# Substitutions in a minibinder against purine nucleoside phosphoramidase

The target is purine nucleoside phosphoramidase from Streptomycetaceae.

Target sequence: MAGEPQADCLFCKMVTKEIPATVVRETETTLAFRDINPQAPTHVLVIPKAHHPNAAALAAAEPQLMADILREAGEVAAGDGIDGTGYRVVFNTGAGAGQTVFHVHAHVLGGRGLNWPPG

Starting binder sequence: SDEEELQFFIEKLGDPEAAERLFNLLKRNGGIMFLFMQQVERLVEMYGVEIAKEWVKQAERRLRKQQ

Predicted starting complex, target first:
Amino acid sequence: MAGEPQADCLFCKMVTKEIPATVVRETETTLAFRDINPQAPTHVLVIPKAHHPNAAALAAAEPQLMADILREAGEVAAGDGIDGTGYRVVFNTGAGAGQTVFHVHAHVLGGRGLNWPPG
Amino acid sequence: SDEEELQFFIEKLGDPEAAERLFNLLKRNGGIMFLFMQQVERLVEMYGVEIAKEWVKQAERRLRKQQ
């Protein structure tokens, strides 16, 4: 079922607090927490609490929740003081693009110069 | 090498059957072996082997659907 928790999903376990996360923001429908292996001074993951596998699936099923994710990404950036200097929001879709947890998450990256190529 | 990569998963997961299934799926999805080796290492370190093995179940399910 779309949006339902998945027993083997790490991020669903973080939403239910079965496993710990360093939470920076939480709303009724979203959770933002620090990546355990940060690639920039700011590296935060913003997720819907509802389980969707990737950004396209989330956008198709719950467009408002996708908008909420992007709004929360901006709030994370403001809270870390990087909204003015710039930040990148990245959704990786599929293992070939670096996705290893198949619960949609936006990477909020900043606090240093970010270059091309993006990866 | 293939042998070193498979042995890495066996050692980290403590479950040769699960390690072999994951390794074979990763070989078929070229270019992602090291990404998943790093992820296994991080998850085992942070959350332990049982949590990492739950993640392996999700990854296997999703990688098969991409086939």

All structures and binding outcomes here are computed predictions, and none has been measured.

## 1. Q39→V

The Q39→V mutant is dropped, as it is predicted to bind far worse than the starting design. Binder Q39, on helix 3, hydrogen-bonds to target T100 and rests against it. With valine, the binder has no reliable placement on the target. The shorter, nonpolar side chain cannot make that hydrogen bond, which may explain the loss.

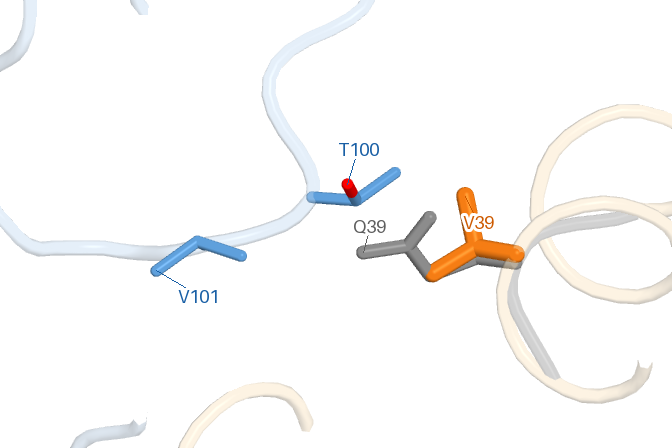
Q39→V overlaid on the earlier design's pose, with the old side chain in gray, the new one in orange and target T100 and V101 in blue. Throughout, dashed lines are the polar contacts of just the one model drawn; the description keeps to bonds found in a majority of the models.

## 2. Q39→Y

Taken alone, Q39→Y is expected to give much looser binding than the start, which remains the working design. The modelled complex is too uncertain to assign contacts. Tyrosine can form hydrogen bonds, but its bulky, rigid ring probably cannot present a polar group to target T100 as glutamine does.

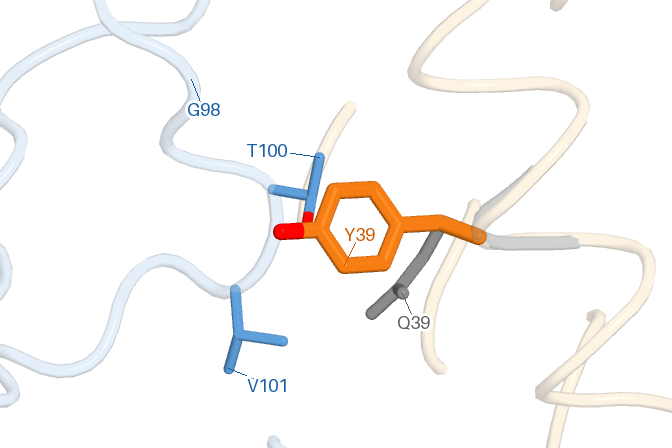
Q39→Y overlaid on the earlier pose, beside target G98, T100 and V101.

## 3. I51→Y

Applied to the working design, I51→Y yields a far looser predicted binder and is discarded. Binder I51, on helix 4, lies against target K13 and I19, whereas the mutant finds no dependable binding position. Isoleucine suits the hydrocarbon parts of those side chains, and a large aromatic ring may not fit beside them.

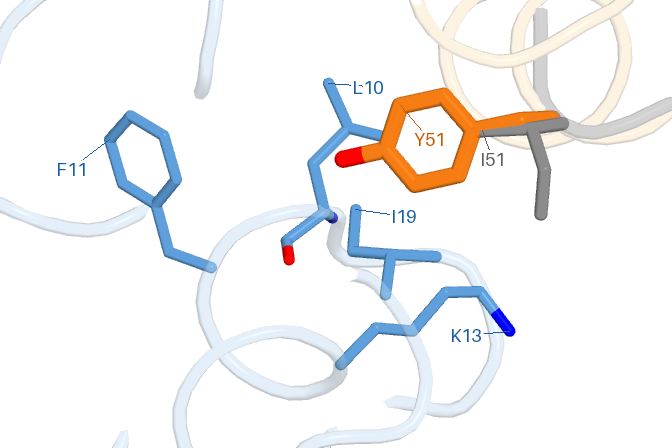
I51→Y overlaid on the earlier pose, beside target L10, F11, K13 and I19.

## 4. W55→F

If the binder undergoes W55→F, its complex is predicted to form more readily, and this mutant becomes the working design. Binder W55, on helix 4, touches target T100 and hydrogen-bonds to its backbone. Phenylalanine gives up the bond but contacts target L10 and V101 as well as T100, suggesting that the smaller ring sits better in this hydrophobic patch.

Elsewhere, binder Q39 gains a hydrogen bond to target N37, and binder R42 meets target I36 and bonds to its backbone. Binder F36 loses contact with target A95.

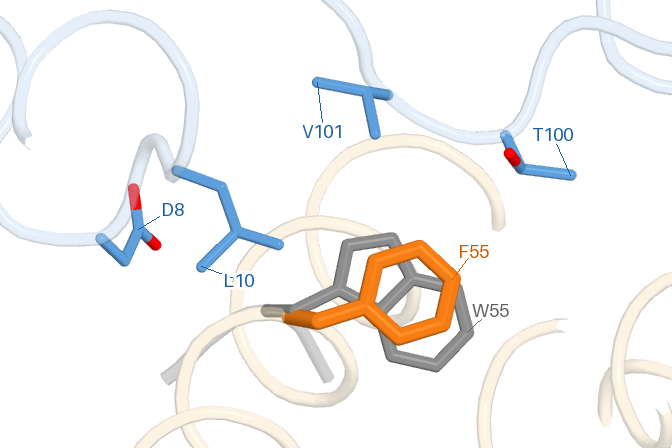
W55→F with target D8, L10, T100 and V101.

## 5. I51→W

Set against the working design, the I51→W mutant shows far inferior predicted binding and is not kept. In the working design binder I51 touches target I19, but with tryptophan no trustworthy arrangement emerges. As with tyrosine, aromatic bulk seems poorly tolerated here.

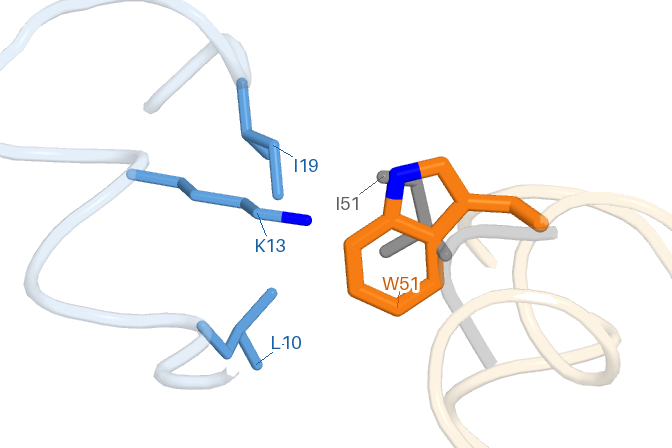
I51→W with target L10, K13 and I19.

## 6. F55→R

The F55→R mutant underperforms the working design by a wide margin in the predictions, so F55 stays. The binder's ring lies against target L10, T100 and V101, while the arginine mutant cannot be placed with confidence. Burying a charge in this largely nonpolar patch is probably costly.

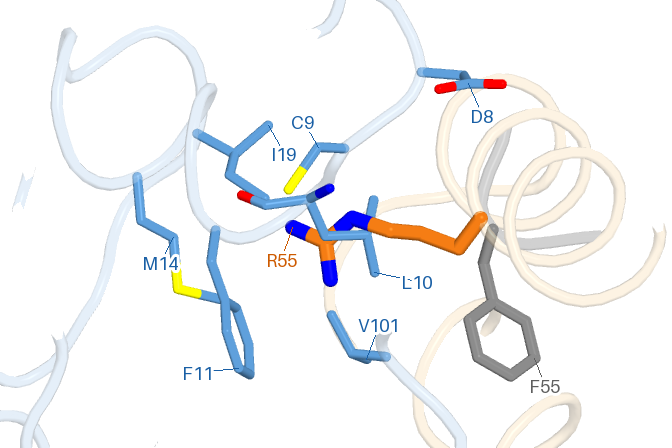
F55→R overlaid on the earlier pose, with target residues including D8, L10, M14 and V101.

## 7. G31→A

The G31→A mutant is kept, with better predicted binding, and the working design now carries A31 and F55. Binder G31, in a loop, has no consistent contact with the target, and alanine only grazes target A95 and G96. Next to it, however, binder I32 gains a backbone-to-backbone hydrogen bond with target A95, and binder F36 regains its contact with that residue. Alanine restricts the backbone more than glycine does, so it may steady the loop in a shape that matches the target.

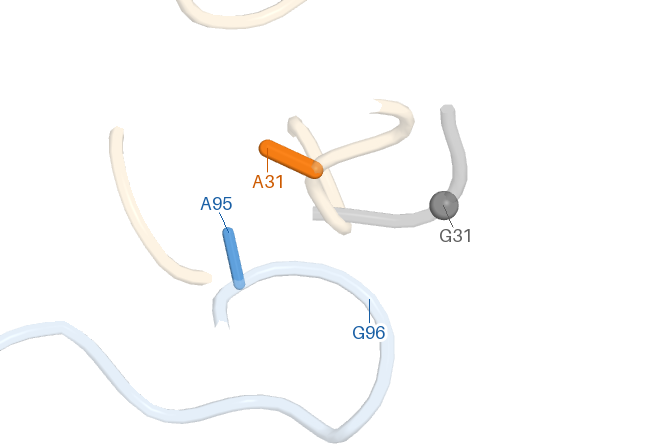
G31→A beside target A95 and G96, with the old binder overlaid on the new pose.

## 8. F36→L

On its own, F36→L is expected to leave the binder much less tightly bound than the working design, and it is dropped. Binder F36, on helix 3, spans target A95 and T100. The mutant's position on the target is uncertain. Leucine is also hydrophobic, so the reach and flat face of the ring may be what this target loop requires.

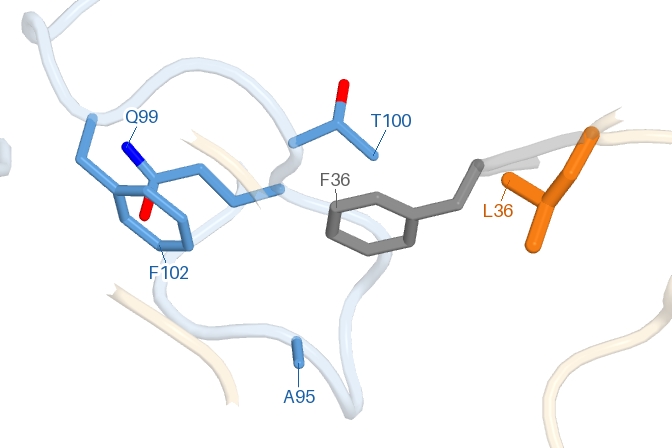
F36→L with target A95, Q99, T100 and F102.

## 9. R62→E

R62→E, applied to the working design, yields a tighter predicted binder and is carried forward with A31 and F55. Binder R62, on helix 4, hydrogen-bonds to target H51 in the starting design, but by this stage it only rests against target F102. Glutamate keeps that contact.

Binder A31 settles against target A95, binder I51 against target K13 and binder E54 against target D8, while binder Q58 loses its contact with D8. The charge reversal may shift the binder's seating, but the contacts at position 62 do not explain the gain.

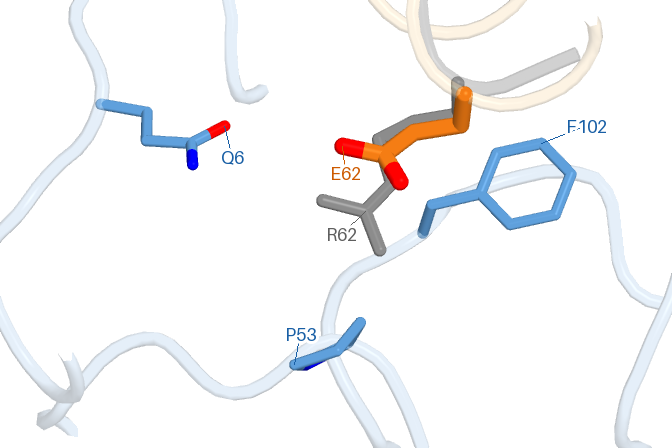
R62→E with target Q6, P53 and F102.

## 10. F55→N

With F55→N, the complex is predicted to form less readily, and the working design stands. Asparagine hydrogen-bonds to the backbone of target T100 but gives up the ring's packing against target L10, T100 and V101. Binder F36 and A59 gain contact with target F102, and binder Q39 with T100, while binder Q38, E54 and K57 part from target N37, K13 and D8, respectively. As with tryptophan, the backbone bond appears to be worth less than a good hydrophobic fit.

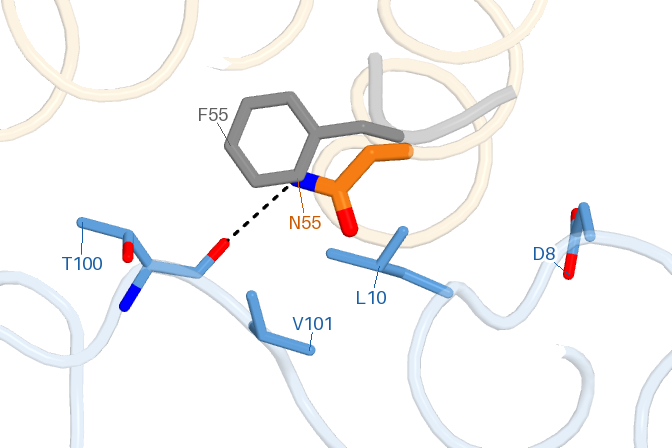
F55→N with target D8, L10, T100 and V101.

## 11. F55→L

Compared with the working design, the F55→L mutant has inferior computed binding and is set aside. Leucine still touches target L10 and V101 but no longer reaches T100. A new contact between binder L63 and target F102 does not make up the difference. Covering the whole patch seems to matter, beyond simply being hydrophobic.

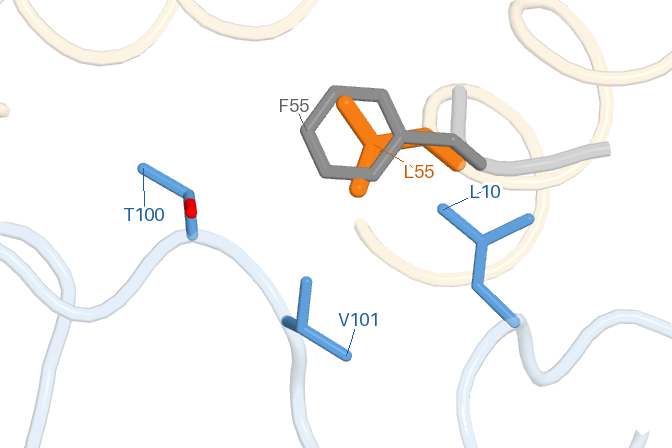
F55→L with target L10, T100 and V101.

## 12. E54→K

The E54→K mutant falls short of the working design in predicted binding and is not adopted. Binder E54, on helix 4, lies against target D8 and K13. Lysine keeps both contacts but brings a positive charge close to that of K13, and binder I51 loses its contact with the same residue. Repulsion from target K13 plausibly outweighs any attraction to target D8.

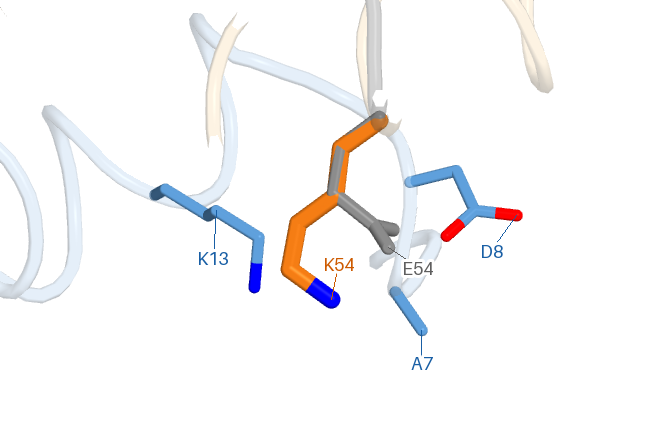
E54→K with target A7, D8 and K13.

## 13. Y47→R

The Y47→R mutant is dropped, since it is modelled to bind worse than the working design. Binder Y47, on helix 3, covers target M14, I19 and P20 and hydrogen-bonds to the P20 backbone. Arginine preserves all of this except the M14 contact, and binder F36 gains contact with target F102. Because the hydrogen bond survives, the loss probably reflects poorer coverage of a nonpolar surface by a flexible, charged side chain.

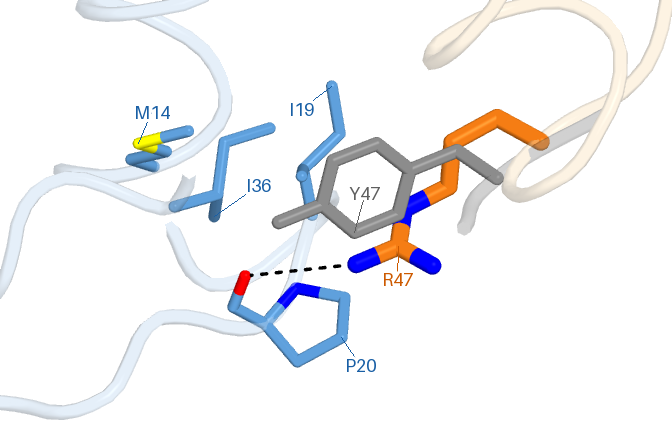
Y47→R with target M14, I19, P20 and I36.

## 14. F55→V

Taken alone, F55→V is expected to give far weaker binding than the working design, and it is rejected. Valine touches target L10 and T100 but misses V101. Binder Q39 now leans on target T100 without its hydrogen bond, and binder Q38 and L43 lose target N37 and L10, respectively. Binder Y47 picks up target L10 and I36.

The short, branched side chain probably underfills the site. The lost Q39 bond may help explain why valine fares worse than leucine or asparagine.

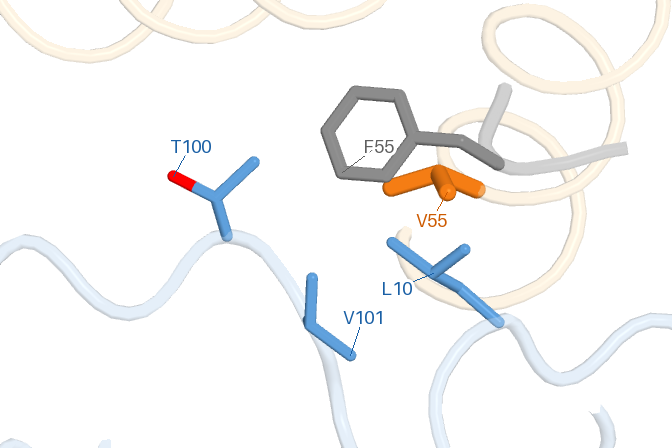
F55→V with target L10, T100 and V101.

## 15. I51→A

Applied to the working design, I51→A yields a looser predicted binder and is not retained. Isoleucine contacts target K13 and I19, whereas alanine only brushes target L10. Binder E54 trades its packing against target K13 for a salt bridge, and binder Q58 loses contact with target C9. Together with the aromatic mutants, this suggests that position 51 needs a medium-sized side chain, with excess bulk the more costly departure.

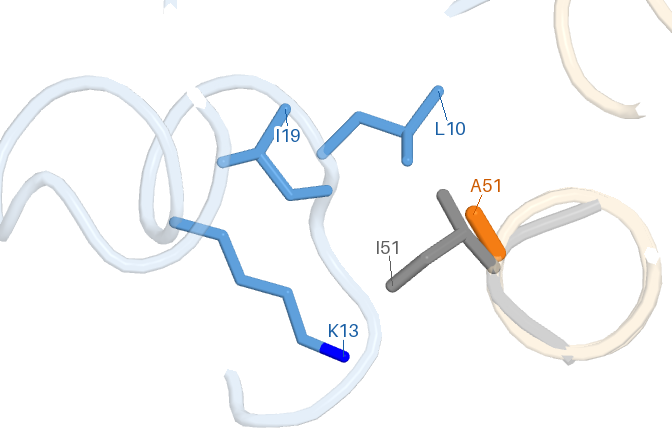
I51→A with target L10, K13 and I19.

## 16. A31→E

If the binder undergoes A31→E, its complex is expected to form less readily, so the working design keeps A31. Alanine rests against target A95, while glutamate makes no lasting contact with the target. Binder I32 touches target A95 but loses its backbone hydrogen bond to it, and binder Q38 separates from target N37. That bond is absent with both glycine and glutamate, supporting the idea that alanine helps position the loop.

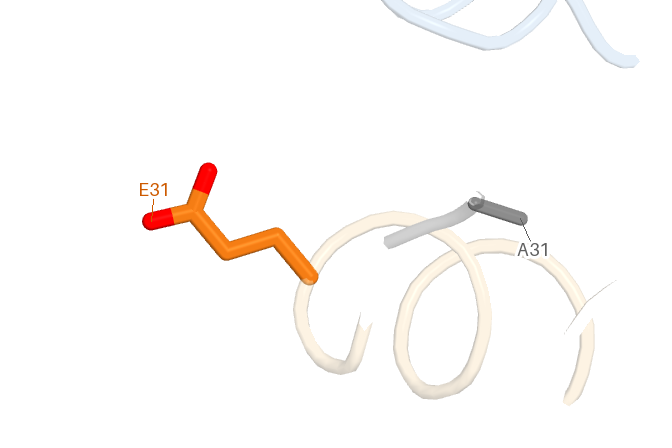
A31→E with the old binder overlaid on the new pose and no target residue near enough to be drawn.

## 17. Q39→I

Set against the working design, the Q39→I mutant is far inferior in predicted binding and is discarded. Binder Q39 hydrogen-bonds to target T100, and with isoleucine there is no credible binding geometry. Valine, tyrosine and isoleucine all give large losses, which points to a need for glutamine's slender shape and polar tip.

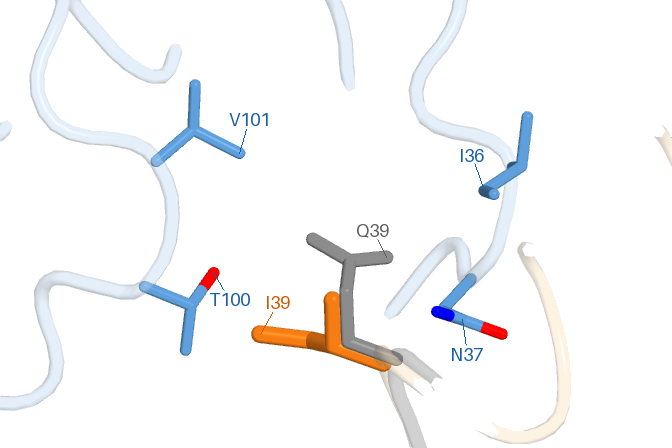
Q39→I overlaid on the earlier pose, beside target I36, N37, T100 and V101.

## The best design and what the target favors

The best design of the series carries G31→A, W55→F and R62→E. It is predicted to bind far better than the start, and its interface is modelled with confidence.

Final binder sequence: SDEEELQFFIEKLGDPEAAERLFNLLKRNGAIMFLFMQQVERLVEMYGVEIAKEFVKQAERELRKQQ

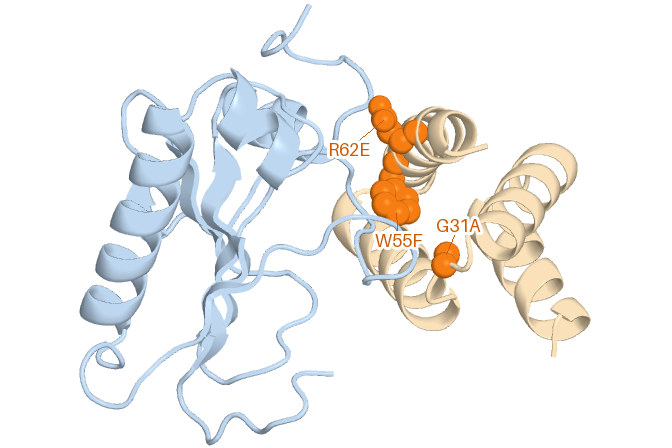
The final complex, with the target in pale blue, the binder in pale orange and the side chains that differ from the start as orange spheres.

The predictions favor a binder centered on the target loop from A95 to F102 and on nearby L10. Phenylalanine is the best residue tried at binder position 55, where it covers target L10, T100 and V101. Tryptophan, leucine and asparagine do less well, and valine and arginine much less well. Binder position 39 favors glutamine, which hydrogen-bonds to target T100. Position 36 favors phenylalanine over leucine against target A95 and T100. In the binder's loop, alanine at position 31 is preferred to glycine or glutamate, apparently because it supports backbone pairing with target A95.

Toward target K13, M14, I19 and P20, the predictions favor tyrosine at binder position 47 and a medium-sized aliphatic residue, isoleucine, at 51. Glutamate is preferred to lysine at binder position 54, beside target K13, and to arginine at 62, although the reason there is unclear. The changes to avoid, by these predictions, are aromatic bulk or truncation at 51, branched nonpolar or aromatic residues at 39, and positive charge at 47, 54 or 55.